# Editing a minibinder against a bacterial ester cyclase

Target, a bacterial ester cyclase: MTAEQNKAIFLRFMDELRKGNLAIIDEVCSPDFAFHSPNWPNWLRGLEGARKLATYGRTLFRDTHGTLDAIIAEGDKVAVRWTLTGTWIGERRPGLPDYGEKVVVGAMSWYRFVDGKIAEDWGTEVFWPSGTPESEIREWRGNP

Starting minibinder: MSRRERRREEALEALREFADELAEKYGGEEEFEELVEKVEEAGDDAMEIIDLGLDLALEFDLDDEDLYELMRLFWRIAFPE

Here is the predicted structure of the unmutated complex.
């Protein structure tokens, strides 16, 4: 699979997930899928792990709007930078938003593909609480 | 009993009541009874509790409101302040 083919697969994956179609995971994710996060235990594995990851994301936010700020692909890698706005309804802990707070999330994600399937997902994110100046959010988003 | 333990027990009782509501709405009385038992056995293992909830959410295709309430109760059990 070429880098451009992997990029196209990823874009379709994200579009189907945005529509709520978790069945896309069975089609485009590897049975050996692994999610990596420094802030999240590495127990999300395989297709079931991918489904749980997508479902867990639904538990954190409501009324979401996402923007893909950039996407690049080279070799077996796809990297994305994206911004999400929504209302936080997830866990309340120090360093996380309050329940019901309107937030902006900036994220960078790094994917490894094997034979046209998503095999690994590294991601990290940052939160801007309500009241954050638009200029700070615009600085994150930069130019496409 | 500590304040933390009392809050956890209150959240567990709320979960038991909500699990009965889910069983009535979606079926799966045995699965929701087992959920409550496994959450009690998990103690303060937040990731295990979350994983149990995600298992059922996927199995029964819980609607958004039920999923939100289930996870909110799990947060209170895992982090009872």
């Amino acid at each position: 699979m070429t880098a451009e083919q992997n990029k196209a697969i990823f874009l379709r994956f994200m579009d189907e997930l945005r529509k709520g179609n978790l069945a896309i995971i069975d089609e485009v994710c590897s049975p050996d899928f692994a999610f990596h996060s420094p802030n999240w235990p590495n127990w999300l594995r395989g297709l079931e792990g991918a489904r749980k990851l997508a479902t867990y994301g639904r538990t954190l936010f409501r009324d979401t709007h996402g923007t893909l700020d950039a996407i690049i692909a080279e070799g077996d890698k796809v990297a994305v930078r994206w911004t999400l706005t929504g209302t936080w309804i997830g866990e309340r802990r120090p360093g996380l938003p309050d329940y019901g707070e309107k937030v902006v999330v900036g994220a960078m994600s790094w994917y490894r593909f094997v034979d046209g399937k998503i095999a690994e997902d590294w991601g990290t994110e940052v939160f801007w609480p309500s009241g954050t100046p638009e200029s700070e959010i615009r600085e994150w988003r930069g130019n496409p | 009993m500590s304040r933390r333990e009392r809050r956890r027990e209150e959240a567990l009782e709320a979960l038991r009541e909500f699990a009965d509501e889910l069983a009535e709405k979606y079926g799966g009385e045995e699965e929701f009874e087992e959920l409550v038992e496994k959450v009690e056995e998990a103690g303060d293992d937040a990731m295990e509790i979350i994983d149990l909830g995600l298992d059922l959410a996927l199995e029964f295709d819980l609607d958004d409101e039920d999923l939100y309430e289930l996870m909110r109760l799990f947060w209170r059990i895992a982090f009872p302040e």

All structures and binding outcomes here are computational estimates, and none has been measured.

## Step 1

What happens when Ala57→Met in the binder's helix 3 is combined with Met71→Glu in helix 4?

Prediction: The calculation disfavors the pair, so the starting sequence remains the working design. Originally, Ala57 grazes the target's Thr55 and Met71 rests against its Thr59. The variant cannot be placed reliably on the target. Added bulk at 57 or a partly buried charge at 71 could be responsible.

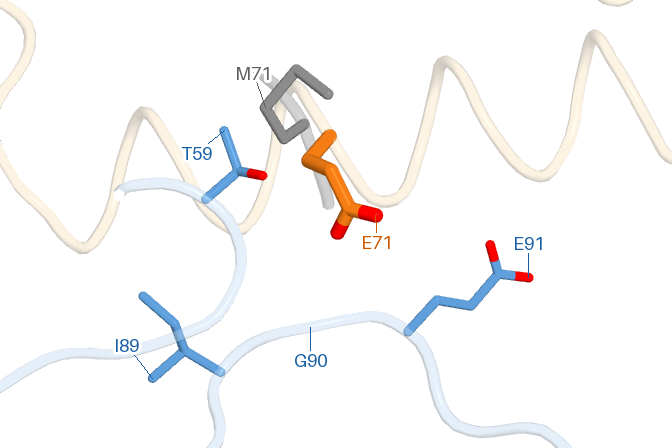
Met71→Glu, with the old side chain in gray, the new one in orange, and target Thr59, Ile89, Gly90 and Glu91 in blue. In every panel, a dashed line is a polar contact in that particular model; only those that persist from model to model count as bonds in the text.

## Step 2

How does Leu54→Ala in helix 3 affect the design?

Prediction: Binding is expected to be weaker, and Leu54 stays. The leucine nestles among the target's Lys52, Thr55 and Tyr56, whereas alanine yields no dependable binding arrangement. A lone methyl group probably cannot fill that space.

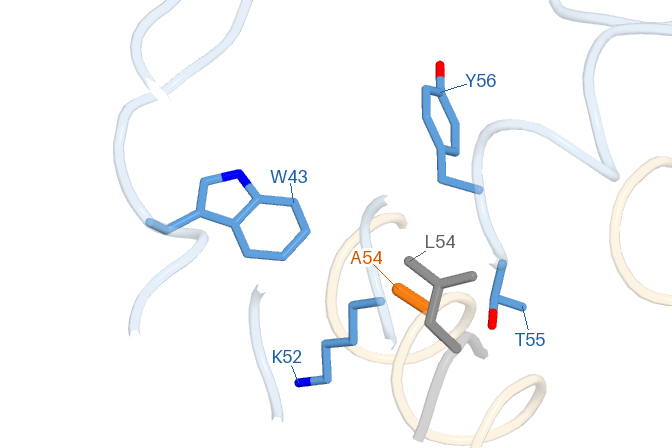
Leu54→Ala, overlaid on the working design's pose, with target Trp43, Lys52, Thr55 and Tyr56.

## Step 3

What does Leu62→Tyr do in the loop between helices 3 and 4?

Prediction: The edit is disfavored by the calculation and dropped. Leu62 only brushes the target's Arg58, yet with tyrosine the binder's placement becomes uncertain. So slight a contact does not explain the result.

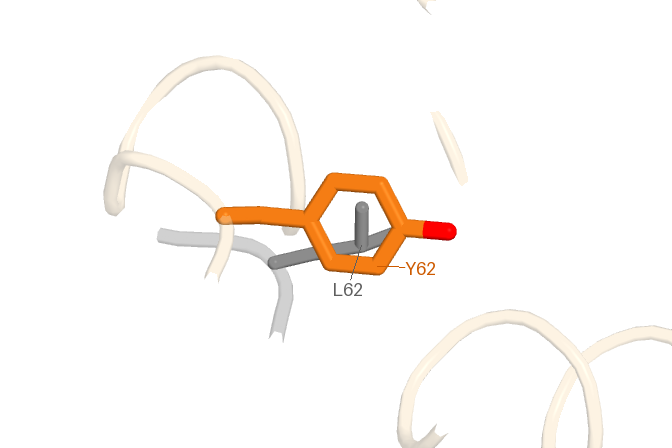
Leu62→Tyr, overlaid on the working design's pose, with no target residue near enough to draw.

## Step 4

How does the design respond to Leu58→Glu in helix 3?

Prediction: Predicted binding is weaker, so leucine remains. Leu58 lies against the target's Arg51 and Lys52, while the glutamate variant has no trustworthy docked position. Although both neighbors are positive, their long hydrocarbon stems may suit a nonpolar partner better.

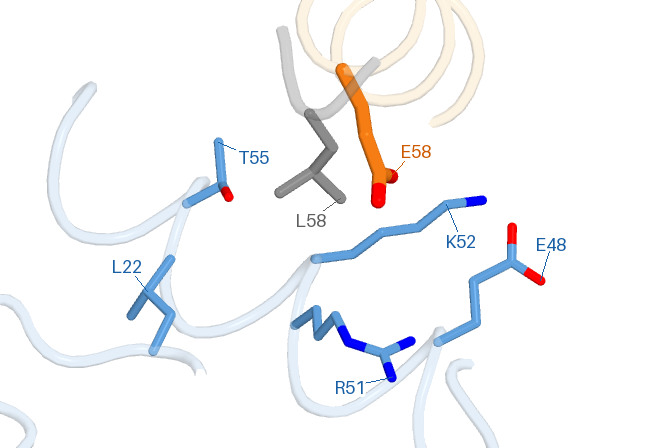
Leu58→Glu, with target Glu48, Arg51, Lys52 and Thr55.

## Step 5

What follows from Phe79→Glu, in the loop after helix 4?

Prediction: The calculation strongly favors this edit, and it enters the working design. Phe79 leans on the target's Glu91 and Arg93; Glu79 instead settles against Arg92. An acidic side chain plausibly suits this arginine-bearing loop better than an aromatic ring, although no salt bridge is evident.

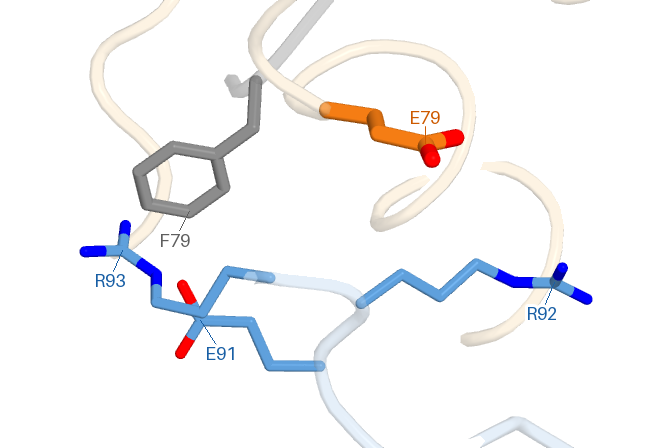
Phe79→Glu, with target Glu91, Arg92 and Arg93.

## Step 6

What is the effect of Glu65→Gln in helix 4?

Prediction: Modelled binding is much weaker, and Glu65 is retained. The glutamate forms a salt bridge with the target's Arg62, but glutamine makes no lasting contact. Since the side chains are similar in size, the missing charge is the likely cause.

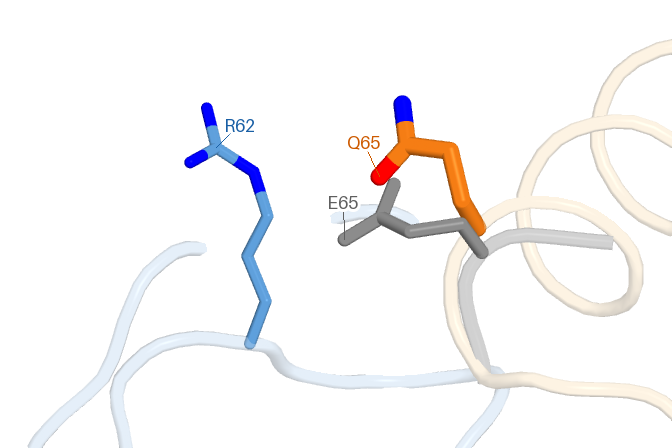
Glu65→Gln, with target Arg62.

## Step 7

How does Met47→Val in helix 3 compare with the working design?

Prediction: Valine is disfavored by the calculation and set aside. Met47 now touches the target's Pro41, while Val47 touches Trp43 instead. A long, flexible side chain may fit this nonpolar loop better than a short, branched one, which is also less suited to a helix.

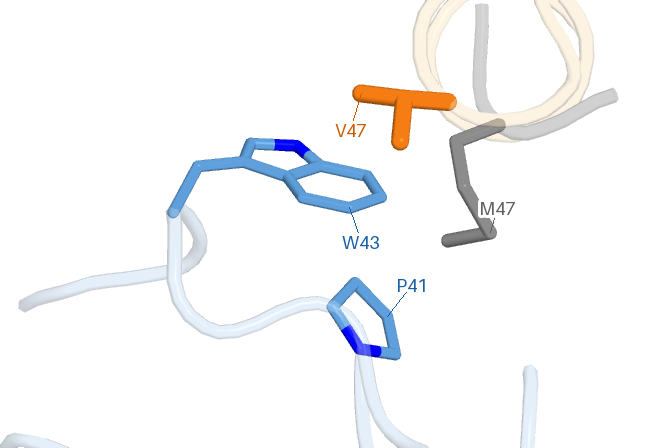
Met47→Val, with target Pro41 and Trp43.

## Step 8

What comes of pairing Leu56→Ile in helix 3 with Trp75→Tyr in helix 4?

Prediction: Predicted binding is stronger, and both edits are carried forward. Neither residue at 56 engages the target consistently. Trp75 sits against the target's Tyr56, Gly90 and Glu91; Tyr75 gives up Tyr56, keeps the others and hydrogen-bonds to Thr59. Binder Ile50 also reaches target Glu91. The hydrogen bond is a plausible benefit, but the edits' contributions cannot be separated.

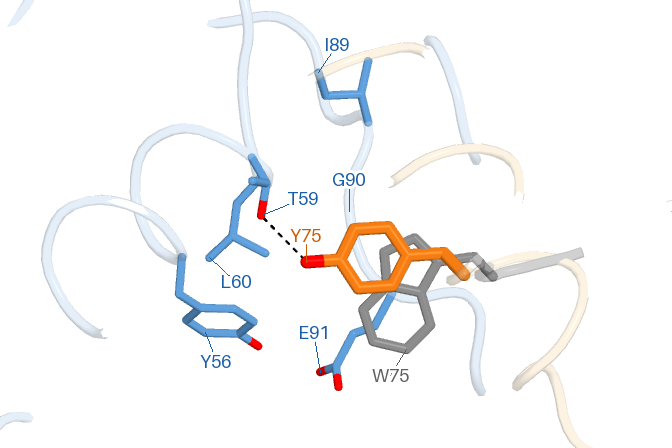
Trp75→Tyr, with target Tyr56, Thr59, Gly90 and Glu91.

## Step 9

What does Glu79→Asp do in the binder's terminal loop?

Prediction: The calculation disfavors aspartate, so Glu79 stays. Glutamate lies against the target's Arg92, which aspartate scarcely reaches. Binder Ile50 also loses target Glu91, and binder Pro80 loses target Arg93. With the charge unchanged, side-chain length appears to matter.

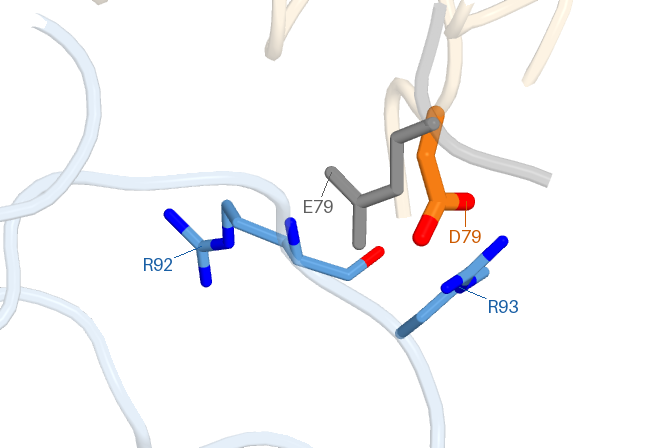
Glu79→Asp, with target Arg92 and Arg93.

## Step 10

How do Tyr68→Gln and Tyr75→Val fare together in helix 4?

Prediction: Computed binding is far weaker, and the pair is discarded. Tyr68 contacts the target's Arg62 and Ile89; Gln68 keeps Ile89 and hydrogen-bonds to the backbone of Arg58. Val75 retains target Glu91 but loses Gly90 and the hydrogen bond to Thr59. Binder Glu65 also loses its salt bridge. This step alone cannot assign the cost to either edit.

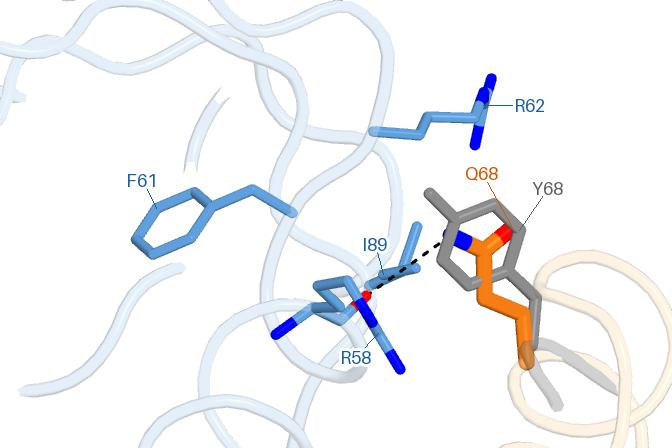
Tyr68→Gln, with target Arg58, Phe61, Arg62 and Ile89.

## Step 11

What happens with Asp51→Ala in helix 3?

Prediction: Predicted binding is about the same, and the working design keeps Asp51. Alanine still touches the target's Trp43 but cannot form aspartate's salt bridge with Lys52. Among other shifts, binder Tyr68 gains target Thr59 and binder Tyr75 gains target Tyr56. The bridge seems dispensable, or these gains offset its loss.

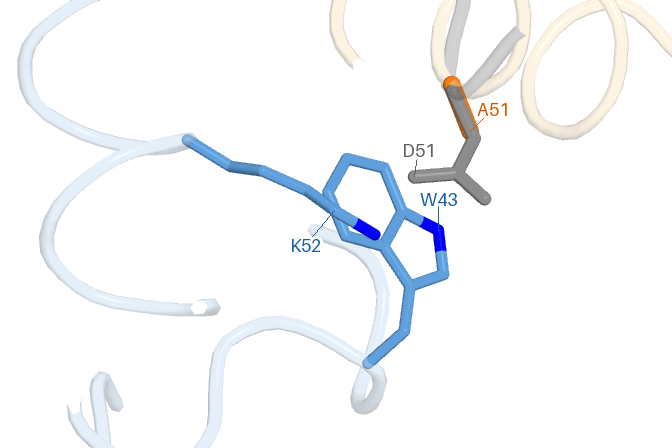
Asp51→Ala, with target Trp43 and Lys52.

## Step 12

What results from Met47→Gln in helix 3 together with Glu79→Asp in the terminal loop?

Prediction: The combination is heavily disfavored by the calculation, and neither edit is kept. Met47, here against the target's Trp40, gives way to a glutamine against Trp43, while Asp79 again only skims Arg92. The drop exceeds that for Glu79→Asp alone, suggesting that a polar amide at 47 adds a cost beside these tryptophans.

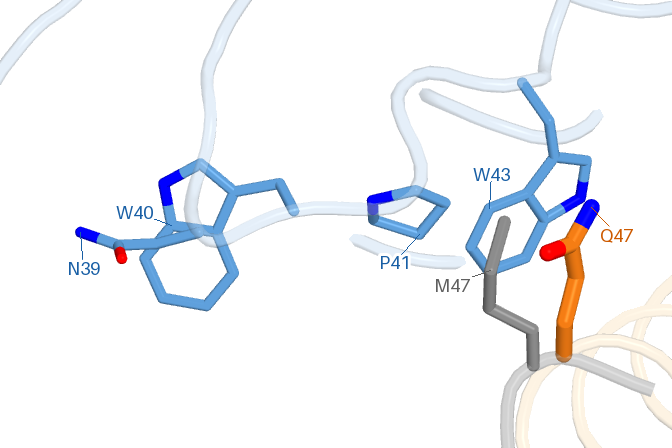
Met47→Gln, with target Trp40, Pro41 and Trp43.

## Step 13

How does Leu58→Glu in helix 3 behave in the current working design?

Prediction: Binding is predicted to be much weaker, and Leu58 remains. This time glutamate forms a salt bridge with the target's Arg51, replacing leucine's packing against Arg51 and Lys52. As in step 4, the nonpolar contact appears more valuable than a complementary charge.

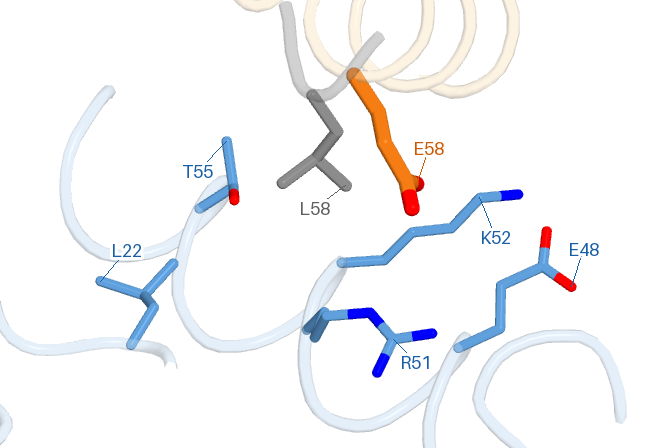
Leu58→Glu, with target Glu48, Arg51, Lys52 and Thr55.

## Step 14

What do Glu65→Tyr and Tyr75→Gln do together in helix 4?

Prediction: The calculation strongly disfavors them, leaving the working design as it is. Tyr65 has no persistent contact to replace the salt bridge with the target's Arg62. Gln75 keeps target Glu91 but loses Gly90 and the hydrogen bond to Thr59, and binder Arg72 leaves target Tyr99. Losing either the charge at 65 or the ring at 75 could account for this.

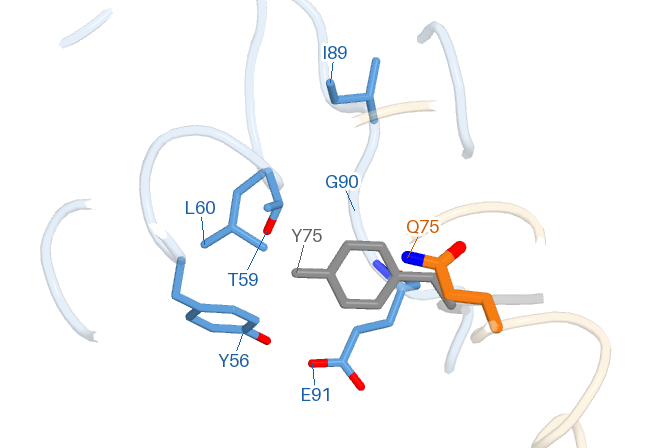
Tyr75→Gln, with target Tyr56, Thr59, Gly90 and Glu91.

## Step 15

How does helix 3 respond to Ile50→Asn with Asp51→Tyr?

Prediction: Modelled binding is far weaker, so both are dropped. Ile50 spans the target's Trp40, Tyr56 and Glu91; asparagine keeps only Tyr56 and adds a hydrogen bond to Thr59. Tyr51 meets target Pro41 and Trp43 but forfeits the Lys52 salt bridge. Binder Leu58 also loses target Arg51 and Lys52. Polarity at 50, bulk at 51, or both may unseat the helix.

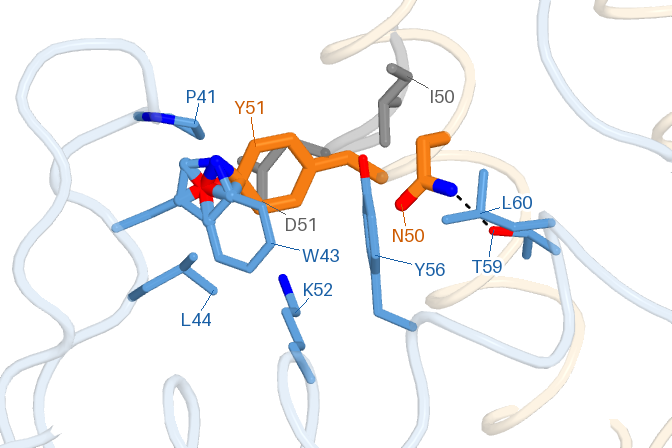
Ile50→Asn and Asp51→Tyr, with target Pro41, Trp43, Lys52, Tyr56 and Thr59.

## Step 16

What does Tyr68→Gln in helix 4 do on its own?

Prediction: The edit is favored by the calculation and joins the working design. Glutamine gives up tyrosine's contact with the target's Arg62, keeps Ile89 and hydrogen-bonds to the backbone of Arg58 and Phe61. Binder Leu67 gains target Arg58. These gains may outweigh the loss of binder Glu65's salt bridge. The result also points to Tyr75→Val as the harmful edit in step 10.

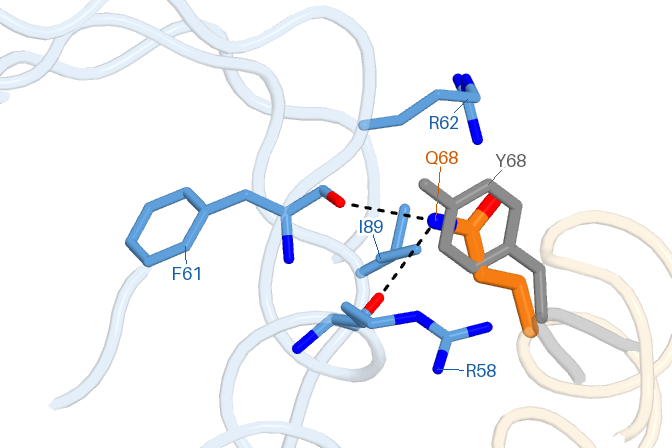
Tyr68→Gln, with target Arg58, Phe61, Arg62 and Ile89.

## Step 17

What is the effect of Phe74→Ile in helix 4?

Prediction: Predicted binding is stronger, and Ile74 is adopted. Neither side chain stays in contact with the target. Elsewhere, binder Met47 gains target Trp40, while binder Asp51 stops packing against target Trp43. The contacts offer no clear explanation, though the binder's helices may fit together differently.

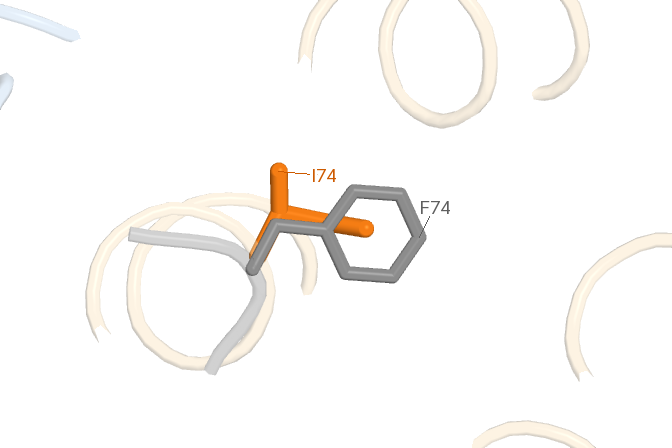
Phe74→Ile, with no target residue near enough to draw.

## Step 18

How does the design fare with Leu54→Ser in helix 3?

Prediction: The calculation strongly disfavors serine, and Leu54 is kept. Leucine fits among the target's Lys52, Thr55 and Tyr56, whereas the serine variant has no reliable placement. Like alanine in step 2, serine is probably too small, and it is polar as well.

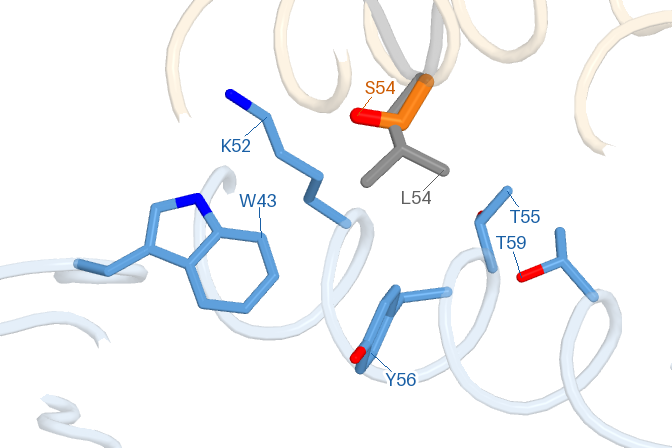
Leu54→Ser, overlaid on the working design's pose, with target Trp43, Lys52, Thr55 and Tyr56.

## The resulting design

The best design carries Leu56→Ile, Tyr68→Gln, Phe74→Ile, Trp75→Tyr and Phe79→Glu. Its interface is modelled with confidence, and its predicted binding is much stronger than at the start.

Final sequence: MSRRERRREEALEALREFADELAEKYGGEEEFEELVEKVEEAGDDAMEIIDLGLDIALEFDLDDEDLQELMRLIYRIAEPE

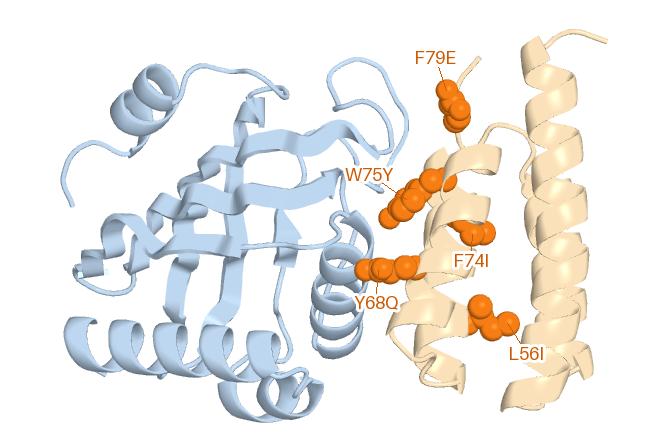
The final complex, with the target in pale blue, the binder in pale orange and side chains that differ from the start as orange spheres.

## What this target wants from a binder

Along the binder's helix 3, the predictions favor sizeable nonpolar side chains: Leu54 against the target's Lys52, Thr55 and Tyr56, Leu58 against its Arg51 and Lys52, and Met47 beside its Trp40 and Trp43. Binder Ile50 and Met71 also line the interface, but were changed only in pairs.

From helix 4 onward, the calculation favors well-placed polar groups. Binder Gln68 bonds to the target backbone at Arg58, Tyr75 offers a ring to target Gly90 and Glu91 and a hydroxyl to Thr59, and Glu79 reaches target Arg92. Glutamate is also preferred at binder position 65, although its salt bridge is absent from the final model. Away from the interface, isoleucine is favored over phenylalanine at 74.

The predictions argue against shrinking binder residues 47, 54 or 79, placing tyrosine at 62, or giving up the ring at 75. They also warn against judging an edit by salt bridges alone: removing the one at binder position 51 changes little, while adding one at 58 in place of leucine is strongly disfavored.